# Reshaping a minibinder for a Streptomyces acyl carrier protein

The most distinctive residue of this site is the serine of the Asp-Ser-Leu motif, where acyl carrier proteins carry their phosphopantetheine arm. The target here is an acyl carrier protein from Streptomyces, and an 86-residue minibinder faces that serine and its neighbours with two helices.

Target: MSALYDSVVEVIATRFGLIRDTVTADATFDDLGLDSLSQIELVTALRKRLGADIDDEEMAELSSVGEVVAALEAKGLTVA

Starting binder: SEEERILASIKKLYEIRVRKLLEKYRRLAAKNPDHEAVKREIQRKFEHFITRAVPFFAPGWSKEAQLRVQEYYREEFLAILDKAAQ

The predicted pose of the binder on its target:
């Protein structure tokens, strides 16, 4: 697994109090109990913790953890 | 105006949430023949969303103003869901 993937999962699990193993790439935010407002809160955490360049609308359209990682990869984000 | 920006933000997030909830309704209704139960679950998820979203964007607004916006979008969503469930 990539360092970015691990970092995103850690942010999600920490911010929302989820068991790390339940936060898998194919886990949808709906399955994790997270709505689009929760995803807006996630954007703030990702910007703060990882320097993510993703806006609220963009995030709210994404359905899964894997989609978030892919979007951040497409923007060139790496965890150095 | 600031009020117009706040309302635009709420509306944008509401529109995304409606689309996601209708997608969820269709998926659950395809698997569960008790479509009224599916509808009630979708309504509960919408309620949880809208009661948090309005105070999030408009924390300084009166309780009455927040409730009017919530009620406006609740009525609109219920009509949309009823149409989709037919």
């Amino acid at each position: 697994m990539s360092a970015l993937y691990d970092s995103v999962v850690e942010v999600i699990a920490t911010r929302f109090g989820l068991i790390r193993d339940t936060v898998t790439a194919d886990a949808t935010f709906d399955d994790l109990g997270l709505d689009s407002l929760s995803q807006i809160e996630l954007v703030t955490a990702l910007r703060k913790r990882l320097g993510a360049d993703i806006d609220d609308e963009e995030m709210a359209e994404l359905s899964s953890v894997g989609e978030v990682v892919a979007a951040l990869e497409a923007k060139g984000l790496t965890v150095a | 105006s600031e009020e117009e920006r706040i309302l635009a933000s709420i509306k944008k997030l509401y529109e995304i949430r409606v689309r996601k909830l209708l997608e969820k309704y269709r998926r659950l209704a395809a698997k569960n023949p008790d479509h009224e139960a599916v509808k009630r679950e979708i309504q509960r998820k919408f309620e949880h969303f809208i009661t948090r979203a309005v105070p999030f964007f408009a924390p300084g607004w009166s309780k009455e103003a927040q409730l009017r916006v919530q009620e406006y979008y609740r009525e609109e969503f219920l009509a949309i869901l009823d149409k989709a469930a037919q």

Nothing here is measured: the structures are computed, and each outcome reflects how a structure prediction model rates the interface.

Target Ser36, Leu37 and Ile40 lie on a helix, with acidic Asp30, Asp35 and Glu57 around them. Every change is made in the binder, and each mutant is built on and compared with the incumbent, the best design so far.

## 1. Positions 12 and 13

On helix 1, this mutant has leucine in place of Lys12, which salt-bridges target Glu57, and glutamine in place of Leu13, which rests against target Ser36, Leu37 and Ile40. It is a poorer predicted binder. The model cannot place it reliably, perhaps because a charge pair and a hydrophobic contact go together.

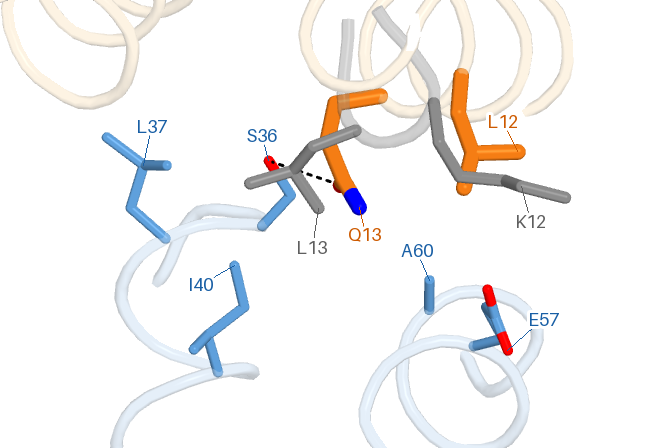
Leucine in place of Lys12 and glutamine in place of Leu13 near target Leu37, Ile40 and Glu57, with old side chains gray, new ones orange and target residues blue. The close-ups each come from a single predicted structure, whose polar contacts are dashed; the text follows the consensus of the predictions, so the two can differ.

## 2. Positions 17 and 20

Further along helix 1, glutamate goes in place of Arg17, which touches target Asp35, and arginine in place of Lys20, which hydrogen-bonds to target Ser63 and the Glu61 backbone. The pair is predicted to boost binding greatly, and this mutant becomes the incumbent.

Glu17 hydrogen-bonds to target Ser36 through both its side chain and backbone, which may outweigh sitting near negatively charged Asp35. Arg20 lies against target Asp35 and bonds to Gln39 and the Leu34 backbone. Either change could drive the gain.

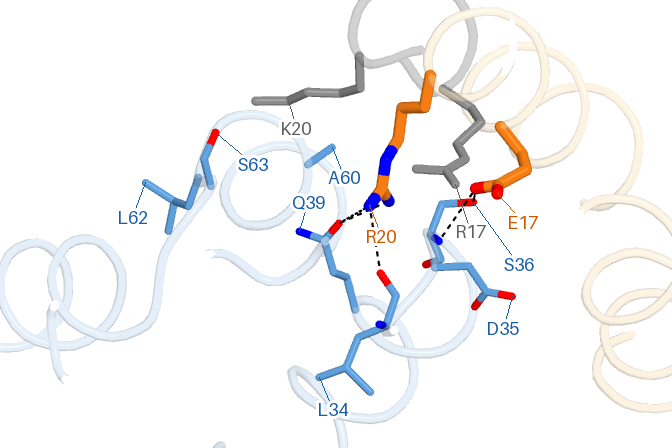
Glutamate in place of Arg17 and arginine in place of Lys20, with target Leu34, Asp35, Ser36 and Gln39.

## 3. Positions 13 and 17

Next comes histidine in place of Leu13, beside target Leu37 and Ile40, with leucine in place of Glu17, the partner of target Ser36. The combination is predicted to be strongly deleterious. No dependable pose emerges, plausibly because histidine suits the hydrophobic patch poorly and a leucine side chain cannot hydrogen-bond.

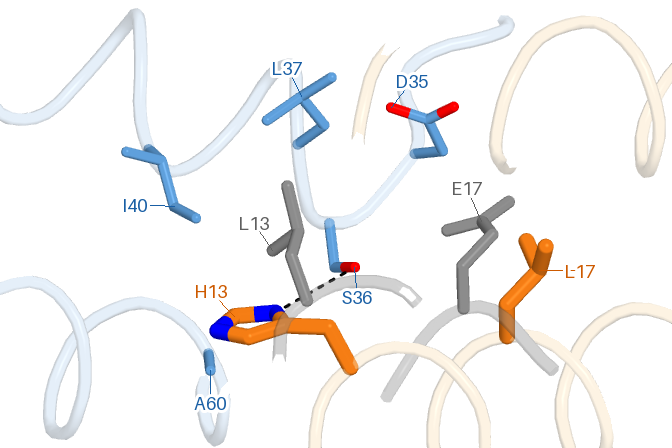
Histidine in place of Leu13 and leucine in place of Glu17, with target Asp35, Ser36, Leu37 and Ile40.

## 4. Positions 17 and 20

This mutant puts glutamine in place of Glu17, bonded to target Ser36, and lysine in place of Arg20, bonded to target Leu34 and Gln39. It is predicted to be neutral, so the incumbent stays. Gln17 keeps the Ser36 bonds, while Lys20 reaches target Gln39 and the Ala60 and Leu62 backbones. Hydrogen bonding therefore seems more important than charge at position 17.

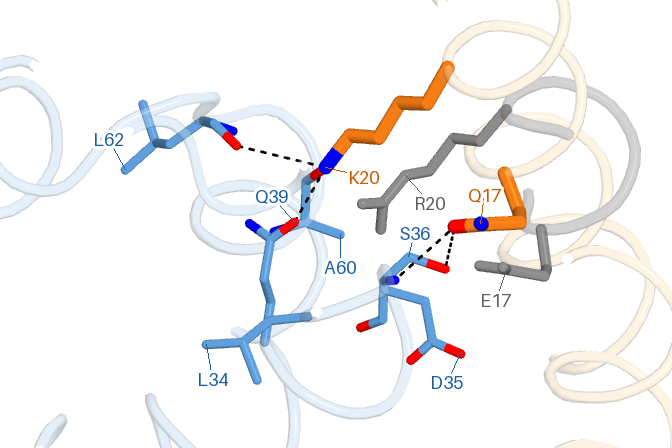
Glutamine in place of Glu17 and lysine in place of Arg20, with target Ser36, Gln39, Ala60 and Leu62.

## 5. Positions 20 and 49

Valine goes in place of Arg20, the partner of target Gln39, and leucine in place of Phe49, which covers target Asp35 and Leu37 from helix 2. The mutant is predicted to bind more weakly. Leu49 keeps the same neighbours, but Val20 makes no lasting contact, so its short reach is the likelier cause.

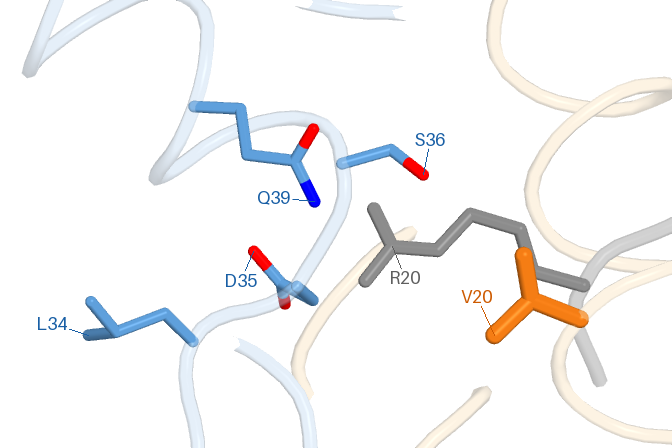
Valine in place of Arg20, with target Leu34, Asp35 and Gln39.

## 6. Positions 13 and 20

Here histidine in place of Leu13, which meets target Leu37 and Ile40, accompanies isoleucine in place of Arg20, which bonds to target Gln39. By the model, this mutant is far less likely to bind. Its position on the target is uncertain, and both weaker packing and lost hydrogen bonds may contribute.

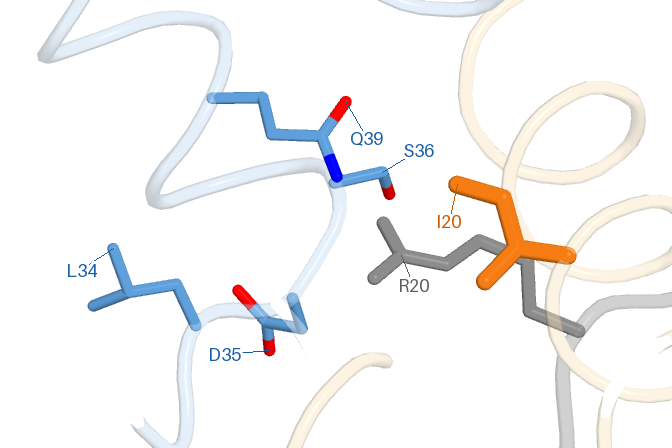
Isoleucine in place of Arg20, with target Leu34, Asp35 and Gln39.

## 7. Positions 27 and 56

The changes are methionine in place of Arg27, which salt-bridges target Asp30 from helix 1, and leucine in place of Phe56, which contacts target Leu37 and Ile40 from helix 2. They are predicted to diminish binding sharply. The model settles on no trustworthy arrangement; the missing charge, the smaller hydrophobe or both could be responsible.

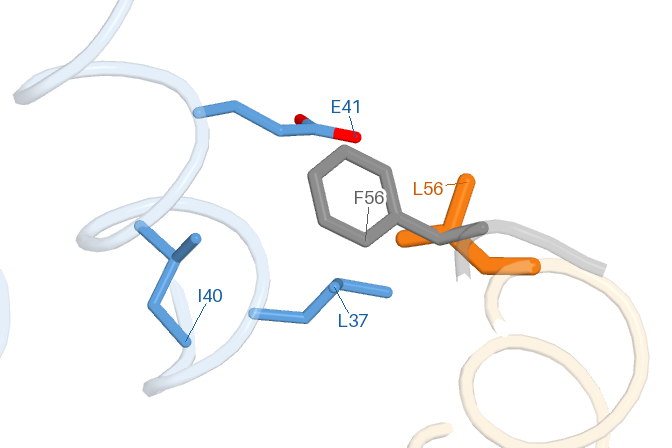
Leucine in place of Phe56, with target Leu37, Ile40 and Glu41.

## 8. Positions 14 and 45

Phenylalanine goes in place of Tyr14 on helix 1, and arginine in place of Lys45 on helix 2; neither old residue consistently touches the target. The pair is predicted to be neutral and is not kept. Arg45 salt-bridges target Asp30 and binder Arg52 gains a hydrogen bond to target Ser38, so the contacts alone do not explain the flat result.

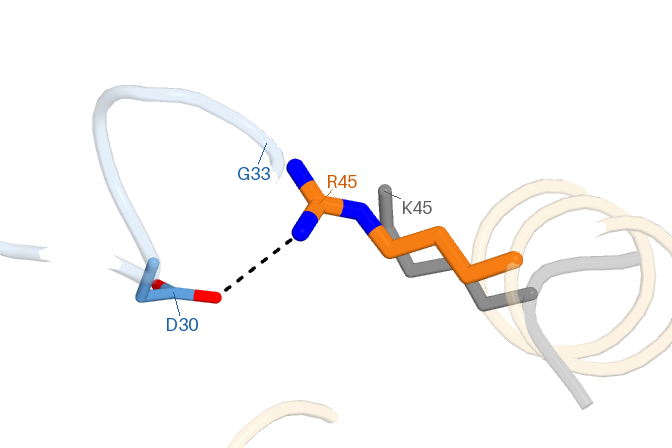
Arginine in place of Lys45, with target Asp30 and Gly33.

## 9. Positions 17 and 20

This mutant has tyrosine in place of Glu17 and methionine in place of Arg20, the partners of target Ser36 and Gln39 respectively. It is a much poorer predicted binder. No reliable pose results; tyrosine may be too bulky beside the serine, and methionine cannot donate arginine's hydrogen bonds.

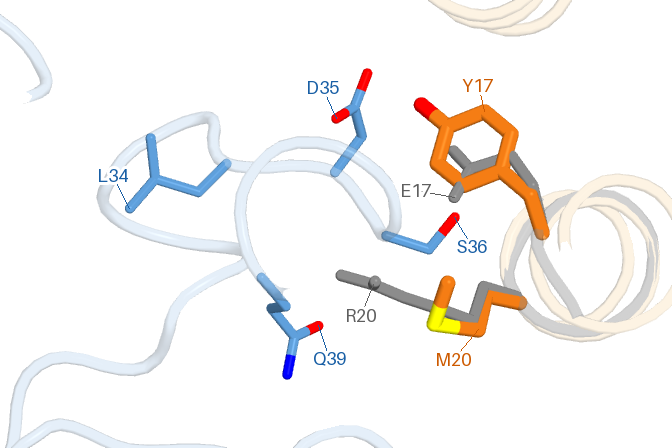
Tyrosine in place of Glu17 and methionine in place of Arg20, laid onto the incumbent's pose beside target Asp35, Ser36 and Gln39.

## 10. Positions 13 and 20

Glutamine in place of Leu13, which lies against target Ser36, Leu37 and Ile40, joins isoleucine in place of Arg20, bonded to target Leu34 and Gln39. The mutant is predicted to bind far more weakly. Gln13 hydrogen-bonds to Ser36 and still meets Ile40 but loses Leu37, while Ile20 only grazes the target. The new polar bonds apparently cannot repay these losses.

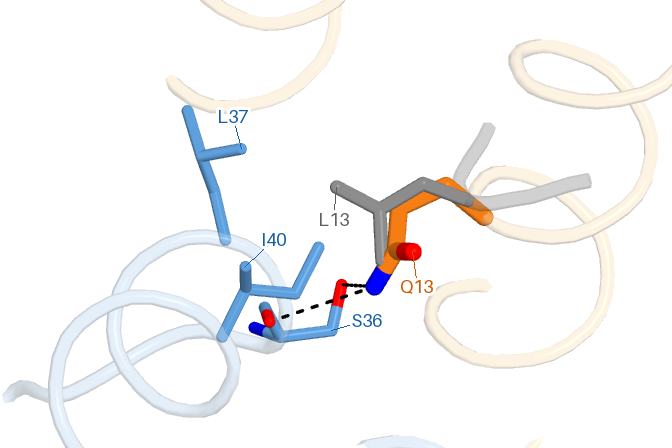
Glutamine in place of Leu13, with target Ser36, Leu37 and Ile40.

## 11. Positions 17 and 52

Arginine returns in place of Glu17, bonded to target Ser36, alongside glutamine in place of Arg52, a helix 2 residue that salt-bridges target Asp35 and touches Leu37. This is predicted to be highly deleterious. The pose becomes unreliable, possibly because polar links to adjacent target residues are disrupted at once.

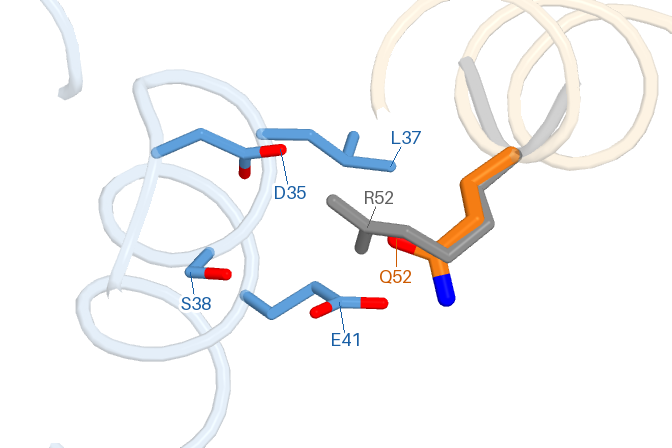
Glutamine in place of Arg52, laid onto the incumbent's pose beside target Asp35, Leu37 and Glu41.

## 12. Positions 17 and 24

Leucine goes in place of Glu17, the partner of target Ser36, and tyrosine in place of Lys24, which salt-bridges target Asp30 from helix 1. The mutant is less likely to bind, by the model. Leu17 touches target Asp35 and Tyr24 touches Asp30, suggesting that packing alone is a poor substitute for the polar bonds.

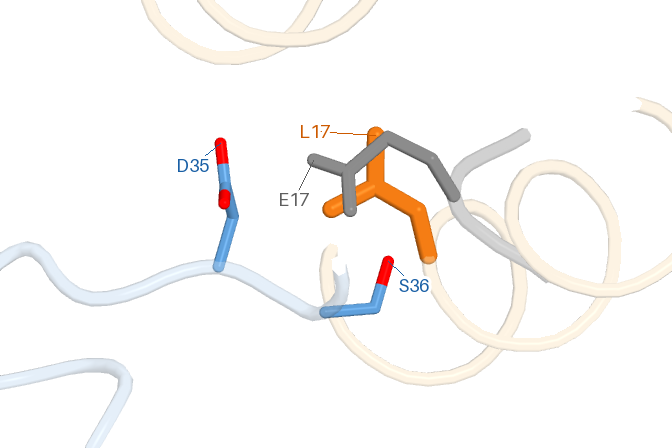
Leucine in place of Glu17, with target Asp35 and Ser36.

## 13. Positions 29 and 53

This mutant carries valine in place of Ala29, which has no stable target contact, and threonine in place of Ala53, which brushes target Leu37. The changes are predicted to be neutral and are dropped. Neither new residue engages the target any further, which probably explains the outcome.

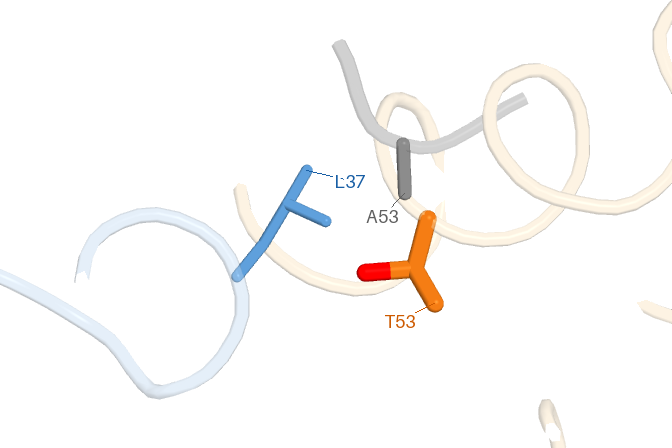
Threonine in place of Ala53, with target Leu37.

## 14. Positions 24 and 56

Asparagine goes in place of Lys24, paired with target Asp30, and lysine in place of Phe56, which covers target Leu37 and Ile40. Together they are predicted to diminish binding. Asn24 loses Asp30 and Lys56 retains only Leu37; a charged chain is probably a poor cover for this hydrophobic patch.

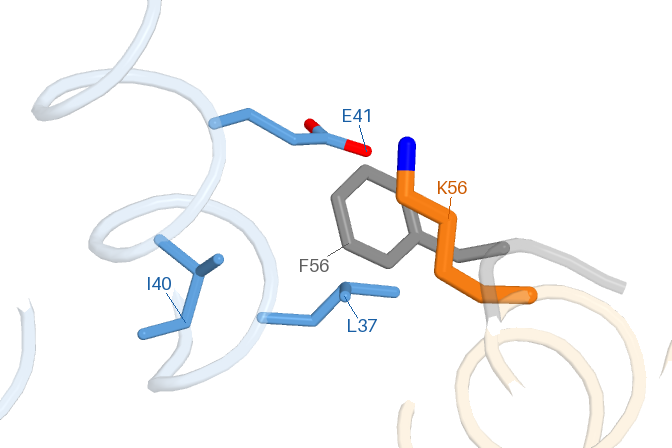
Lysine in place of Phe56, with target Leu37, Ile40 and Glu41.

## 15. Positions 13 and 49

Tyrosine goes in place of both Leu13, against target Ser36, Leu37 and Ile40, and Phe49, against target Asp35 and Leu37. The result is a poorer predicted binder. Tyr49 adds a hydrogen bond to Ser36 and binder Phe57 now meets Ile40, but Tyr13 keeps only Ile40. The ring may fit badly where leucine sits.

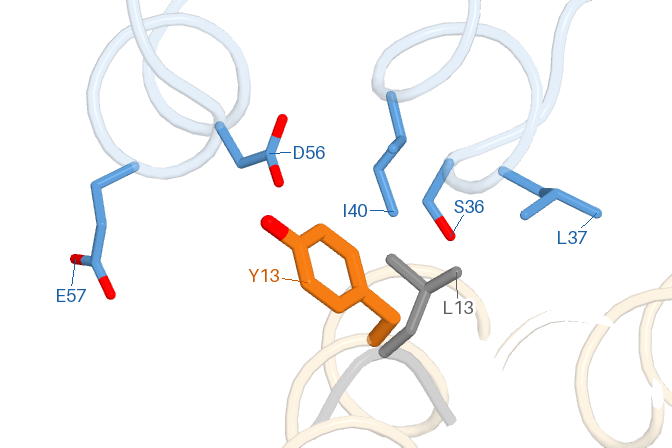
Tyrosine in place of Leu13, with target Ser36, Leu37 and Ile40.

## 16. Positions 16 and 24

On helix 1, arginine goes in place of Ile16, which skims target Ser36, and histidine in place of Lys24, which salt-bridges target Asp30. The pair is predicted to be beneficial and is carried forward.

Arg16 settles against target Ala60, while His24 hardly reaches Asp30. Binder Arg20 leaves target Gln39 and salt-bridges Asp30. Arginine's reach at position 16 may supply the gain, though it is not tested alone.

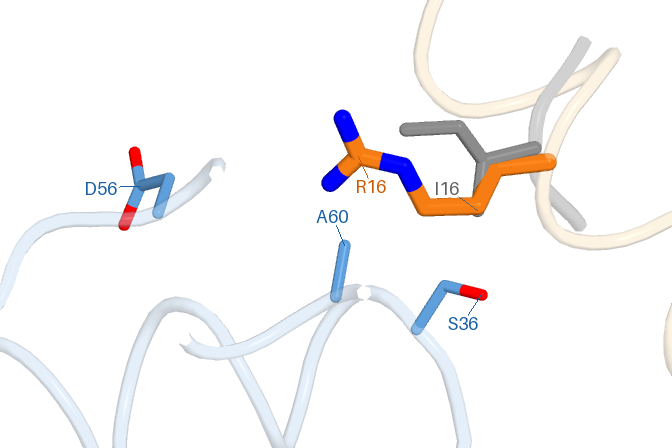
Arginine in place of Ile16, with target Ser36, Asp56 and Ala60.

## 17. Positions 20 and 24

Lysine goes in place of both Arg20, which now contacts target Asp30 and Asp35, and His24, at the fringe of Asp30. This mutant is predicted to bind more tightly and becomes the incumbent. Lys20 hydrogen-bonds to target Gln39 and Lys24 restores its Asp30 salt bridge, so the benefit may come from satisfying both partners.

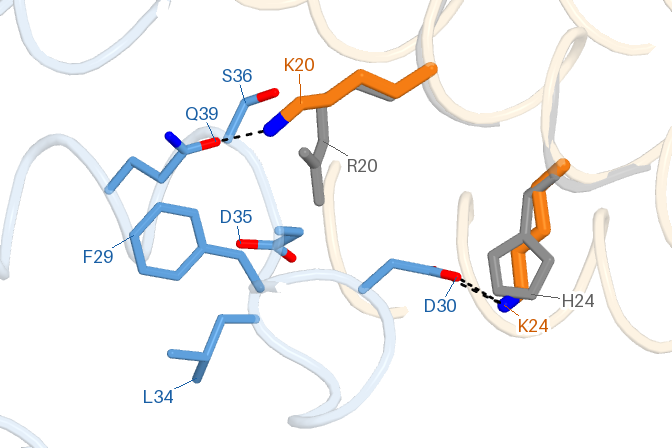
Lysine in place of both Arg20 and His24, with target Asp30, Asp35 and Gln39.

## What this target wants

Mutant 17 is the best design overall: SEEERILASIKKLYEREVRKLLEKYRRLAAKNPDHEAVKREIQRKFEHFITRAVPFFAPGWSKEAQLRVQEYYREEFLAILDKAAQ

It is a far better predicted binder than the start, with a confidently modelled interface. Since both lysines revert, it differs only by arginine in place of Ile16 and glutamate in place of Arg17.

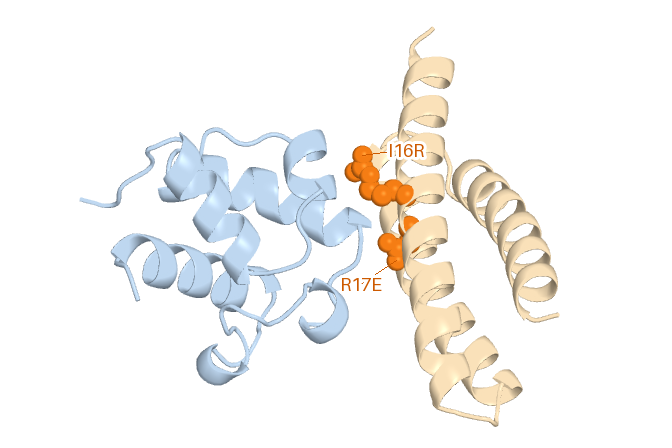
The final complex, with the target pale blue, the binder pale orange and side chains that differ from the start as orange spheres.

The predictions favor a hydrophobic centre, with binder Leu13 and Phe56 over target Leu37 and Ile40, and binder Phe49 alongside. Next to it, they favor glutamate or glutamine at position 17 to hydrogen-bond with target Ser36, and a long donor such as lysine at position 20 for target Gln39.

Around the rim, the favored design uses basic residues: binder Lys12 pairs with target Glu57, binder Lys24 and Arg27 with target Asp30, and binder Arg52 with target Asp35 and Glu41, while binder Arg16 spans target Ser36 and Ala60.

The model disfavors mutants with polar or aromatic residues at 13, hydrophobes at 17 or 20, or leucine or lysine at 56, and an extra salt bridge does not guarantee a gain. Because all changes come in pairs, these single-position preferences remain inferences.